Biochemist: The target is a Sel1 repeat family protein from Nitrospiria: MSEWRPLAEQGNAEAQNMLGYMYRYGQGVTQDFDLARQWYRRAADLGNSMAQNNLGALYRQGLGVPQDYQEAFRWFLRAAEQGDGGAQNHVGLMYYKGEGVEKDLVQAYMWAYLAAQQGVDPSIQALDFLAQEMTPAQMKEAIERAGKWKPKGEEVAL

The starting binder is a nanobody: QVQLQESGGGLVQPGGSLRLSCAASGDTSRINIMGWYRQAPGHQRELVAVKYLSGLTIYTESVKGRFTISRDNARKMVYLQMNSLKPEDTAVYYCNARERPSPEPFGNSVSYWGQGTQVTVSS

Backbone model:
Amino acid sequence: MSEWRPLAEQGNAEAQNMLGYMYRYGQGVTQDFDLARQWYRRAADLGNSMAQNNLGALYRQGLGVPQDYQEAFRWFLRAAEQGDGGAQNHVGLMYYKGEGVEKDLVQAYMWAYLAAQQGVDPSIQALDFLAQEMTPAQMKEAIERAGKWKPKGEEVAL
Amino acid sequence: QVQLQESGGGLVQPGGSLRLSCAASGDTSRINIMGWYRQAPGHQRELVAVKYLSGLTIYTESVKGRFTISRDNARKMVYLQMNSLKPEDTAVYYCNARERPSPEPFGNSVSYWGQGTQVTVSS
């Protein structure tokens, strides 16, 4: 606890994400989802993709805030565009269910395919299931989009 | 209720080849995905390749073009042909089998693991 707080207060995004995690799970502090959200948000605004993913999860689950699928999707998408495999899995799931975004099987498959290539287990398991709901043309398009996809490698909103 | 037994590991020189085999036994009726993972000392276990019952394959980037996964569903076998081996490929290789997730695609499913076979590529 003590080593992370000074770094986080000085603007270190990794430390801010770690404090968010500690408040989320009550590690070394009393669990506090609102403080977790505040620390994750600071790191997420600095472009930390793990914090963006973690913040998305708080909104999707309604932890310390009312559940908000649109806000969750926006944060997961920012992390996914940076190449965060866990966030790519969440974006794929949300496109499949239509949570915070209109249901779109091509997008669901593309994001799950990218996550699966990084070894993300839920996405590896999902691809064949998704394919059974898709046409060959939809599958071809999803794989082509995945093949052209590049991580948006910058952070920036300072 | 699925048992996996790997074979084919060993010592090989850089540029060499090995073929790993994995035999599945027990009740394989729910197995959808079979594949290979590897773990080098001091590293987390990582994906190498998987092959779906549908024929879809996924390879990790570092092995594309060098490794080929194949599957014999009648014999309940999965194979990994490993060509152009590099010292970086040195690891314990684990066979993995996974059931289809239910009822939703993005859930966890039951996984089965072999005991692993050592592949060593000399430097």

With each chain numbered sequentially, how does it sit?

Structural biologist: All the structures and outcomes here are computed predictions, untested by experiment. The nanobody lies against a mostly helical surface. In its CDR2 loop, Tyr52 meets target Ile124, Leu127 and Asp128, while Ile58 meets target Tyr113, Ala116 and Gln117. In CDR3, Pro105 and Phe106 lie by target Tyr96 and Ala126, and Arg98 and Glu104 form salt bridges with target Asp121 and Lys97, respectively.

Biochemist: Taking that as the parent sequence, what about glycine in place of Tyr52, tyrosine in place of Leu56 and leucine in place of Pro101?

Structural biologist: The design ranks lower. Gly52 gives up the ring's packing and its hydrogen bond to the backbone of target Ile124. Tyr56 takes over that bond and packs against target Leu127 and Asp128, but apparently cannot compensate fully. Leu101 also loses proline's contact with target Gln125.

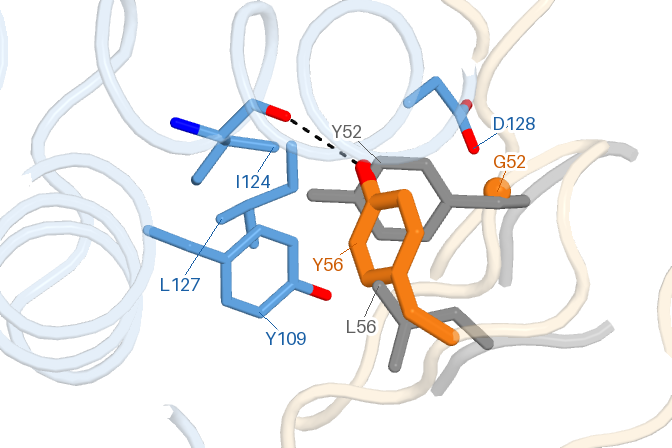
Glycine in place of Tyr52 and tyrosine in place of Leu56, with old side chains gray, new ones orange, and target residues including Ile124, Leu127 and Asp128 blue. Here and below, any dashes link polar atoms that lie close in one sampled model; the text counts only contacts that most of the models share.

Biochemist: And leucine in place of Tyr52, with valine in place of Ile58?

Structural biologist: That also ranks lower. Leu52 still reaches target Leu127 and Asp128, but loses both the packing and the hydroxyl's hydrogen bond at Ile124. The shorter Val58 keeps target Ala116 and Gln117 while losing Tyr113.

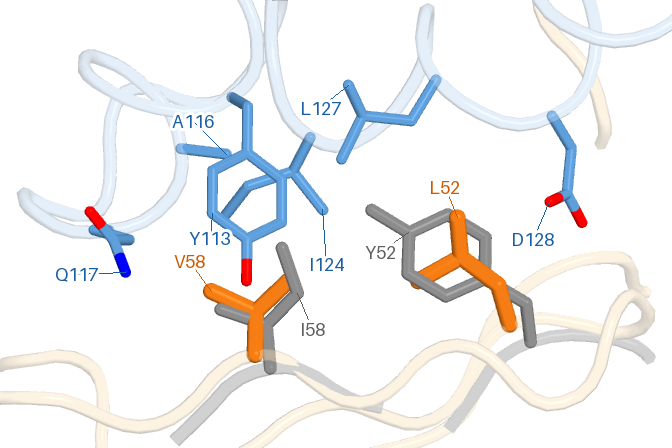
Leucine in place of Tyr52 and valine in place of Ile58, with target Tyr113, Ala116, Ile124 and Leu127.

Biochemist: How about glycine in place of Tyr52, isoleucine in place of Leu56 and lysine in place of Pro105?

Structural biologist: It ranks far lower, with no reliable placement on the target. Tyr52's ring is gone, and a flexible, charged side chain replaces a proline that rested against target Tyr96, Ala126 and Phe129. Either change could plausibly hurt.

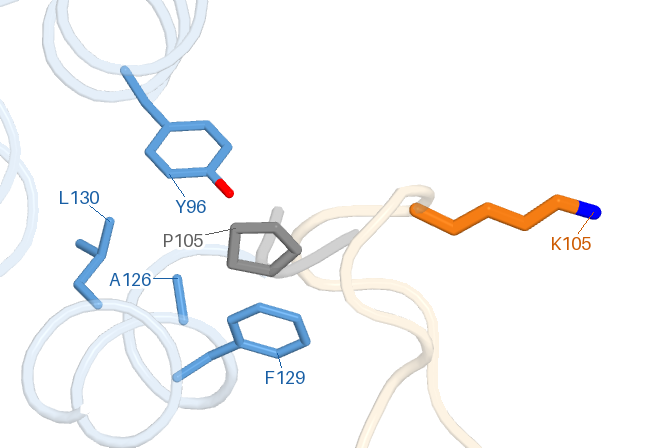
Lysine in place of Pro105, overlaid on the parent's pose beside target Tyr96, Ala126 and Phe129.

Biochemist: What comes of phenylalanine in place of Leu56 and leucine in place of Phe106?

Structural biologist: A far lower rank. Phe106 fills a largely nonpolar pocket formed by target Gly92, Leu93, Tyr96, Ala112, Ala126 and Leu130, whereas Leu106 finds no lasting contact. Position 56 moves from target Leu127 to Tyr113 and Ile143, and the salt bridge to target Lys97 disappears, suggesting that the binder shifts.

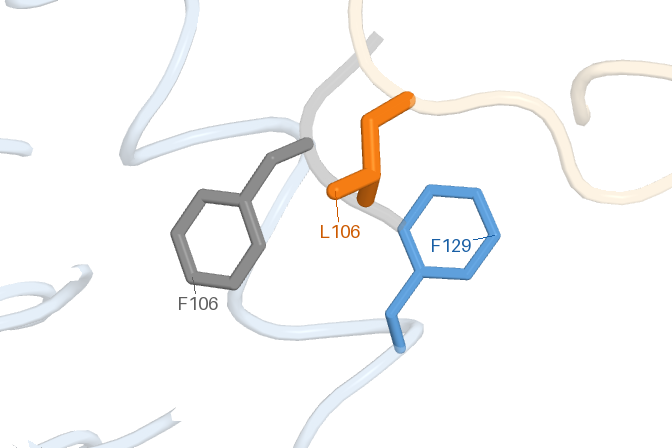
Leucine in place of Phe106 near target Phe129, with the parent overlaid on the new pose.

Biochemist: And tyrosine in place of Ile33, with isoleucine in place of Phe106?

Structural biologist: This too ranks far lower. In CDR1, Tyr33 keeps target Ile124 and adds Gln125. But Ile106 rests on target Phe129, outside the pocket, and the bridge to target Lys97 is again lost. A branched aliphatic side chain seems a poor replacement for the flat ring.

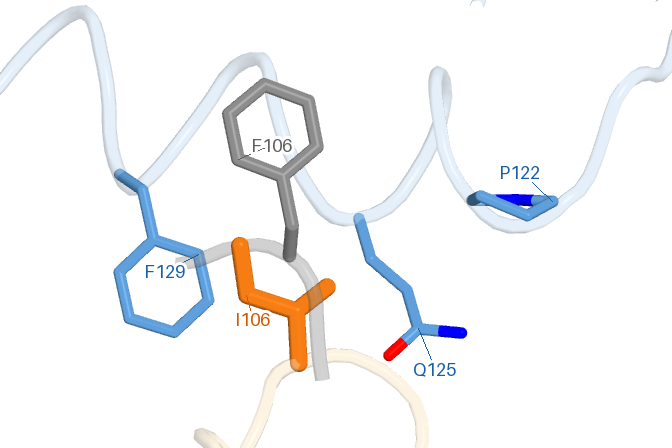
Isoleucine in place of Phe106 near target Pro122, Gln125 and Phe129, with the parent overlaid on the new pose.

Biochemist: What about isoleucine in place of Pro103 and proline in place of Gly107?

Structural biologist: The pair ranks lower. Both positions only graze the target, before and after, yet binder Phe106 loses target Tyr96. Proline restricts the backbone and glycine frees it, so an altered loop shape may be responsible.

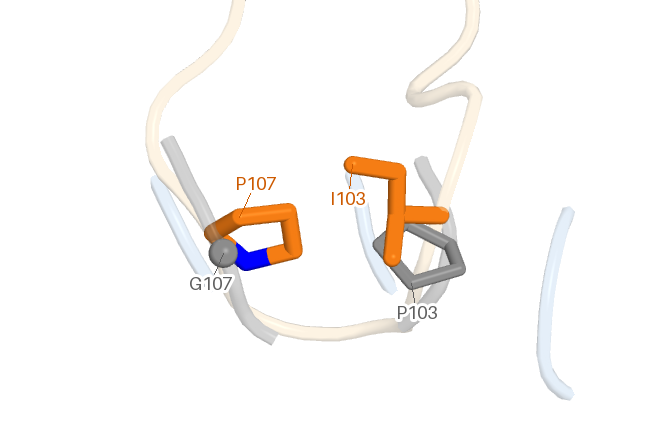
Isoleucine in place of Pro103 and proline in place of Gly107, with no target residue near enough to show.

Biochemist: Arginine in place of Tyr52, and tyrosine in place of Ser109?

Structural biologist: That design ranks far lower, and its pose is uncertain. Arginine puts a charge where tyrosine met target Ile124 and Leu127, while a bulky ring replaces the serine that hydrogen-bonded to target Gln125. Their effects cannot be separated.

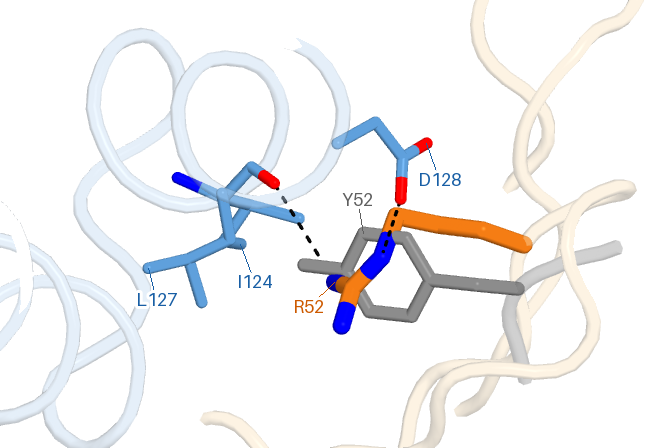
Arginine in place of Tyr52, with target Ile124, Leu127 and Asp128.

Biochemist: Suppose we have glycine in place of Tyr52, asparagine in place of Ser54 and threonine in place of Pro105?

Structural biologist: It ranks far lower, without a trustworthy pose to read. In the parent sequence, Ser54 hydrogen-bonds to target Asp128 and the other two supply packing, so the substitutions probably disturb CDR2 and CDR3 together.

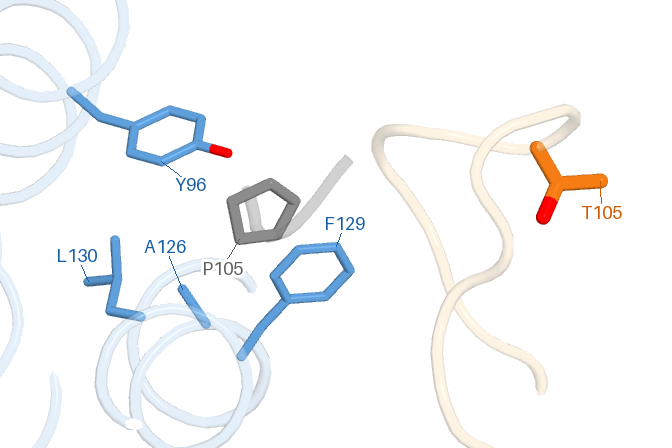
Threonine in place of Pro105, overlaid on the parent's pose beside target Tyr96, Ala126 and Phe129.

Biochemist: And phenylalanine in place of Arg100, again with threonine in place of Pro105?

Structural biologist: Again the rank is far lower. Neither new residue holds a contact, whereas Arg100 met target Phe129 and Gln132, and Pro105 met target Tyr96, Ala126 and Phe129. The loop appears to rearrange, gaining backbone hydrogen bonds to target Gln125 but losing the bridge to Lys97.

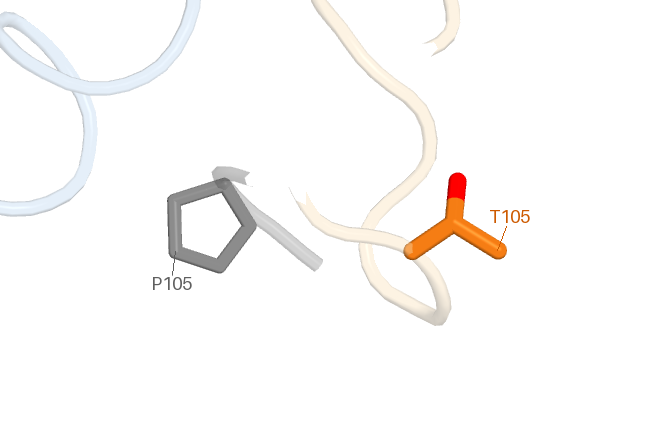
Threonine in place of Pro105, with the parent overlaid on the new pose and no target residue near enough to show.

Biochemist: What of tyrosine in place of Ile58, serine in place of Phe106 and aspartate in place of Gly107?

Structural biologist: Together they rank far lower, and no dependable pose emerges. Small, polar serine is unlikely to fill Phe106's pocket, though added bulk at binder position 58 or charge at 107 may contribute.

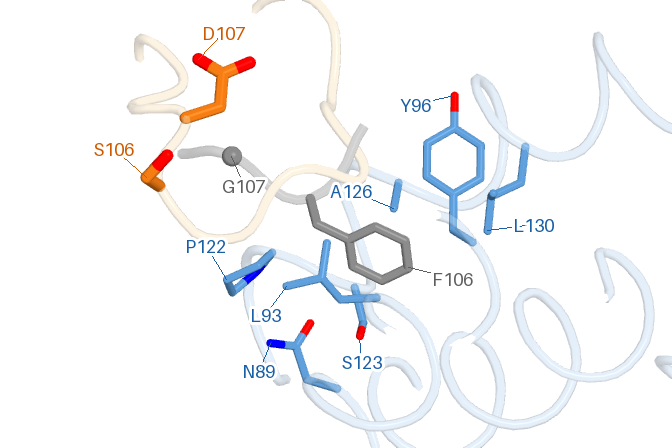
Serine in place of Phe106 and aspartate in place of Gly107, overlaid on the parent's pose near target Leu93, Tyr96 and Pro122.

Biochemist: Valine in place of Phe106, methionine in place of Gly107 and aspartate in place of Ser109?

Structural biologist: This ranks far lower too, with its placement unresolved. Valine offers much less surface to the pocket, and aspartate might be repelled by target Asp121, but both explanations are inferences.

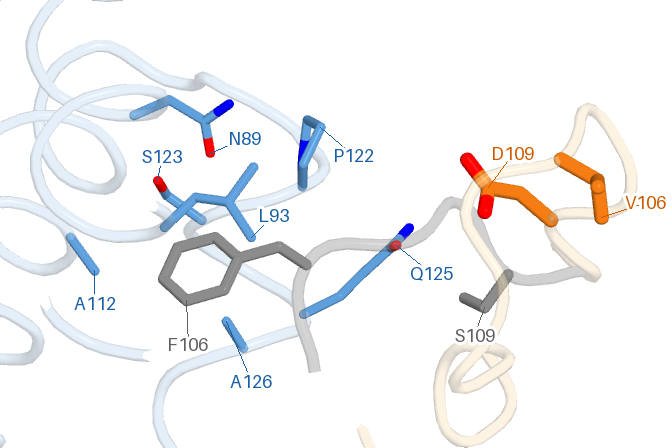
Valine in place of Phe106 and aspartate in place of Ser109, overlaid on the parent's pose near target Leu93, Gln125 and Ala126.

Biochemist: How about isoleucine in place of Pro101, tryptophan in place of Glu104 and leucine in place of Phe106?

Structural biologist: It ranks about level, so the parent sequence stays. Leu106 keeps only target Leu93, but Trp104 takes over the pocket and hydrogen-bonds to target Asn89. Meanwhile the bridge to target Lys97 goes, Ile101 only brushes target Gln125, and Pro105 loses some packing. The pocket seems to accept an aromatic ring from either loop position.

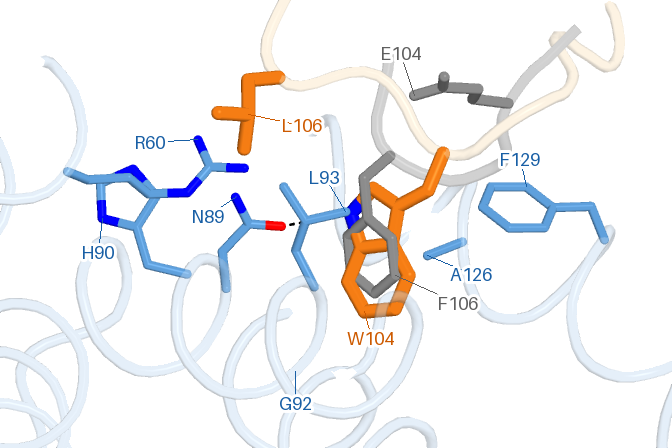
Tryptophan in place of Glu104 and leucine in place of Phe106, with target Asn89, Gly92, Leu93 and Ala126.

Biochemist: And methionine in place of Tyr52, asparagine in place of Arg100 and methionine in place of Phe106?

Structural biologist: The design ranks far lower and cannot be placed with confidence. Flexible methionines may not reproduce the ring packing at target Ile124 and in the pocket. Asparagine's own effect is hidden.

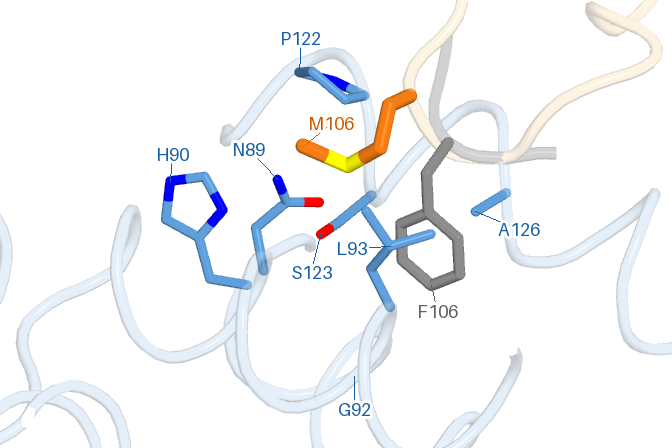
Methionine in place of Phe106, with target Gly92, Leu93 and Ala126.

Biochemist: Lysine in place of Ile58, with tyrosine in place of Ser109?

Structural biologist: That ranks far lower, again without a convincing pose. Lysine may bury a charge against target Tyr113 and Ala116. Both designs with tyrosine at binder position 109 fare badly, although neither isolates it.

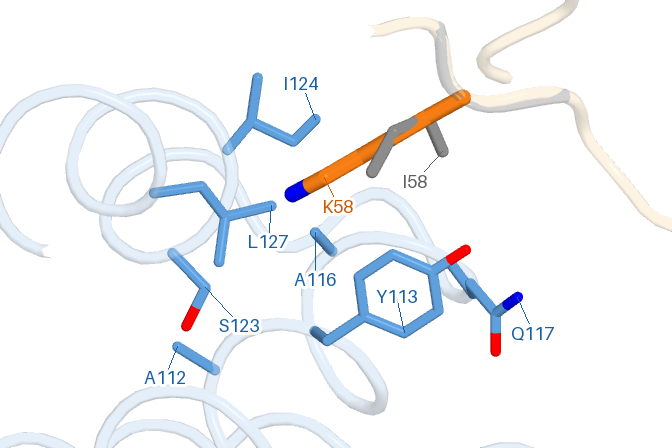
Lysine in place of Ile58, overlaid on the parent's pose beside target Tyr113, Ala116 and Gln117.

Biochemist: What about valine in place of Ile58 and threonine in place of Ser109?

Structural biologist: This ranks higher and becomes the parent sequence. Val58 again keeps target Ala116 and Gln117 but loses Tyr113. Where serine hydrogen-bonded to target Gln125, Thr109 makes a backbone hydrogen bond and also packs against it. Threonine's extra methyl group may help, but the gain belongs to the pair.

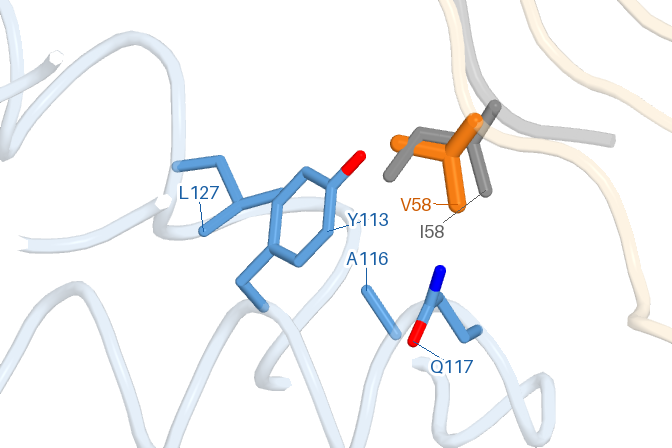
Valine in place of Ile58, with target Tyr113, Ala116 and Gln117.

Biochemist: From there, threonine in place of Tyr52, isoleucine in place of Pro103 and aspartate in place of Asn108?

Structural biologist: The result ranks far lower. Thr52 hydrogen-bonds to target Asp128 but no longer reaches Ile124 or Leu127. The other two positions lose only glancing contacts, so the missing tyrosine is a likely cause, though loop shape or charge could matter.

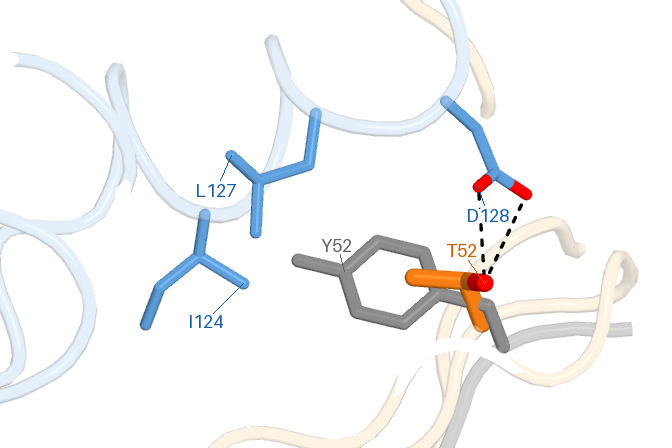
Threonine in place of Tyr52, with target Ile124, Leu127 and Asp128.

Biochemist: And lysine in place of Arg98, asparagine in place of Arg100 and asparagine in place of Ser111?

Structural biologist: It ranks higher, and all three substitutions join the parent sequence. Lys98 preserves the salt bridge to target Asp121 and contact with Ile124. Position 100 trades arginine's links, by now a salt bridge to target Asp128 and a hydrogen bond to Gln132, for a hydrogen bond to Gln125 and packing against Gln125 and Phe129. Asn111 merely grazes target Asp121. The backbones of binder Glu104, Phe106 and Gly107 also gain hydrogen bonds to target Gln125, suggesting that the loop settles around it.

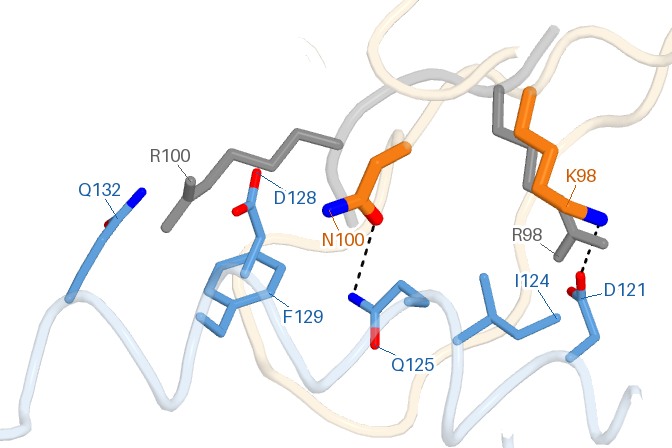
Lysine in place of Arg98 and asparagine in place of Arg100, with target Asp121, Gln125, Asp128 and Phe129.

Biochemist: What about serine in place of Tyr59 and serine in place of Asn100?

Structural biologist: The rank is essentially unchanged, and neither is kept. Position 59 skims target Gln117 either way. Ser100 retains target Phe129 but loses Gln125, perhaps offset by new hydrogen bonds from binder Ser102's backbone to that glutamine and from binder Asn111 to target Asp121.

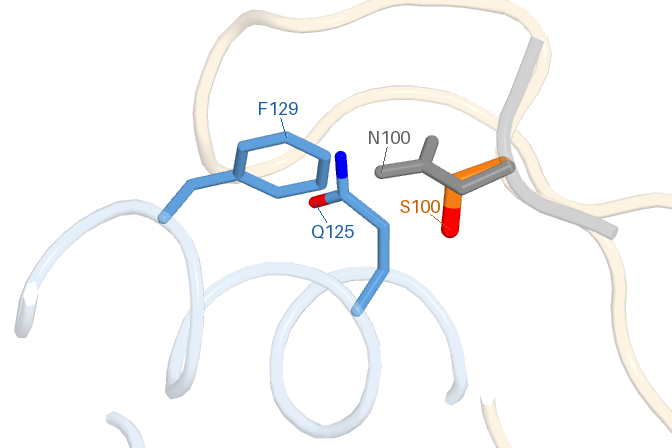
Serine in place of Asn100, with target Gln125 and Phe129.

Biochemist: Which design is best overall?

Structural biologist: The one carrying Val58, Lys98, Asn100, Thr109 and Asn111. It ranks far higher than the start and has a confidently predicted interface. Its sequence is: QVQLQESGGGLVQPGGSLRLSCAASGDTSRINIMGWYRQAPGHQRELVAVKYLSGLTVYTESVKGRFTISRDNARKMVYLQMNSLKPEDTAVYYCNAKENPSPEPFGNTVNYWGQGTQVTVSS

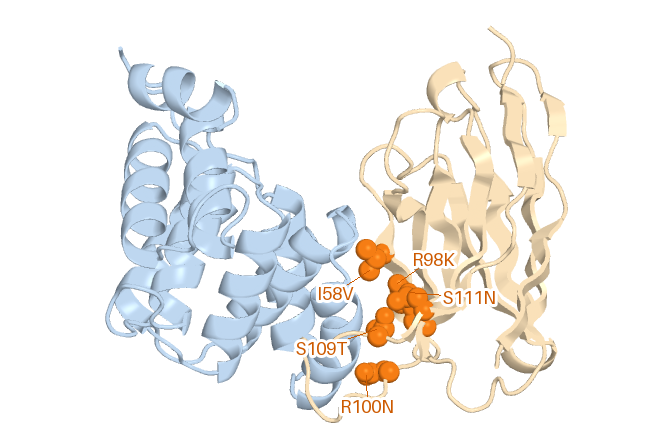
The final complex, with the target pale blue, the binder pale orange and side chains that differ from the start as orange spheres.

Biochemist: So what does this target want from a binder?

Structural biologist: The predictions favor an aromatic ring in the pocket around target Leu93, Tyr96 and Ala126, supplied by binder Phe106 or, in one combination, Trp104. They also favor binder Tyr52, whose ring packs along a helix while its hydroxyl reaches the backbone of target Ile124.

Around these, the favored binder has Pro105 against target Phe129, Ser54 bonding to target Asp128, a modest nonpolar side chain at 58, and a positive charge at 98 facing target Asp121. Compact polar residues at binder positions 100 and 109 accompany a CDR3 backbone that hydrogen-bonds to target Gln125.

The predictions argue against leaving the pocket without a ring, replacing binder Tyr52 or Pro105, or adding bulk or charge at binder positions 58 and 109. Since every design combines substitutions, these preferences are inferred from patterns across the designs.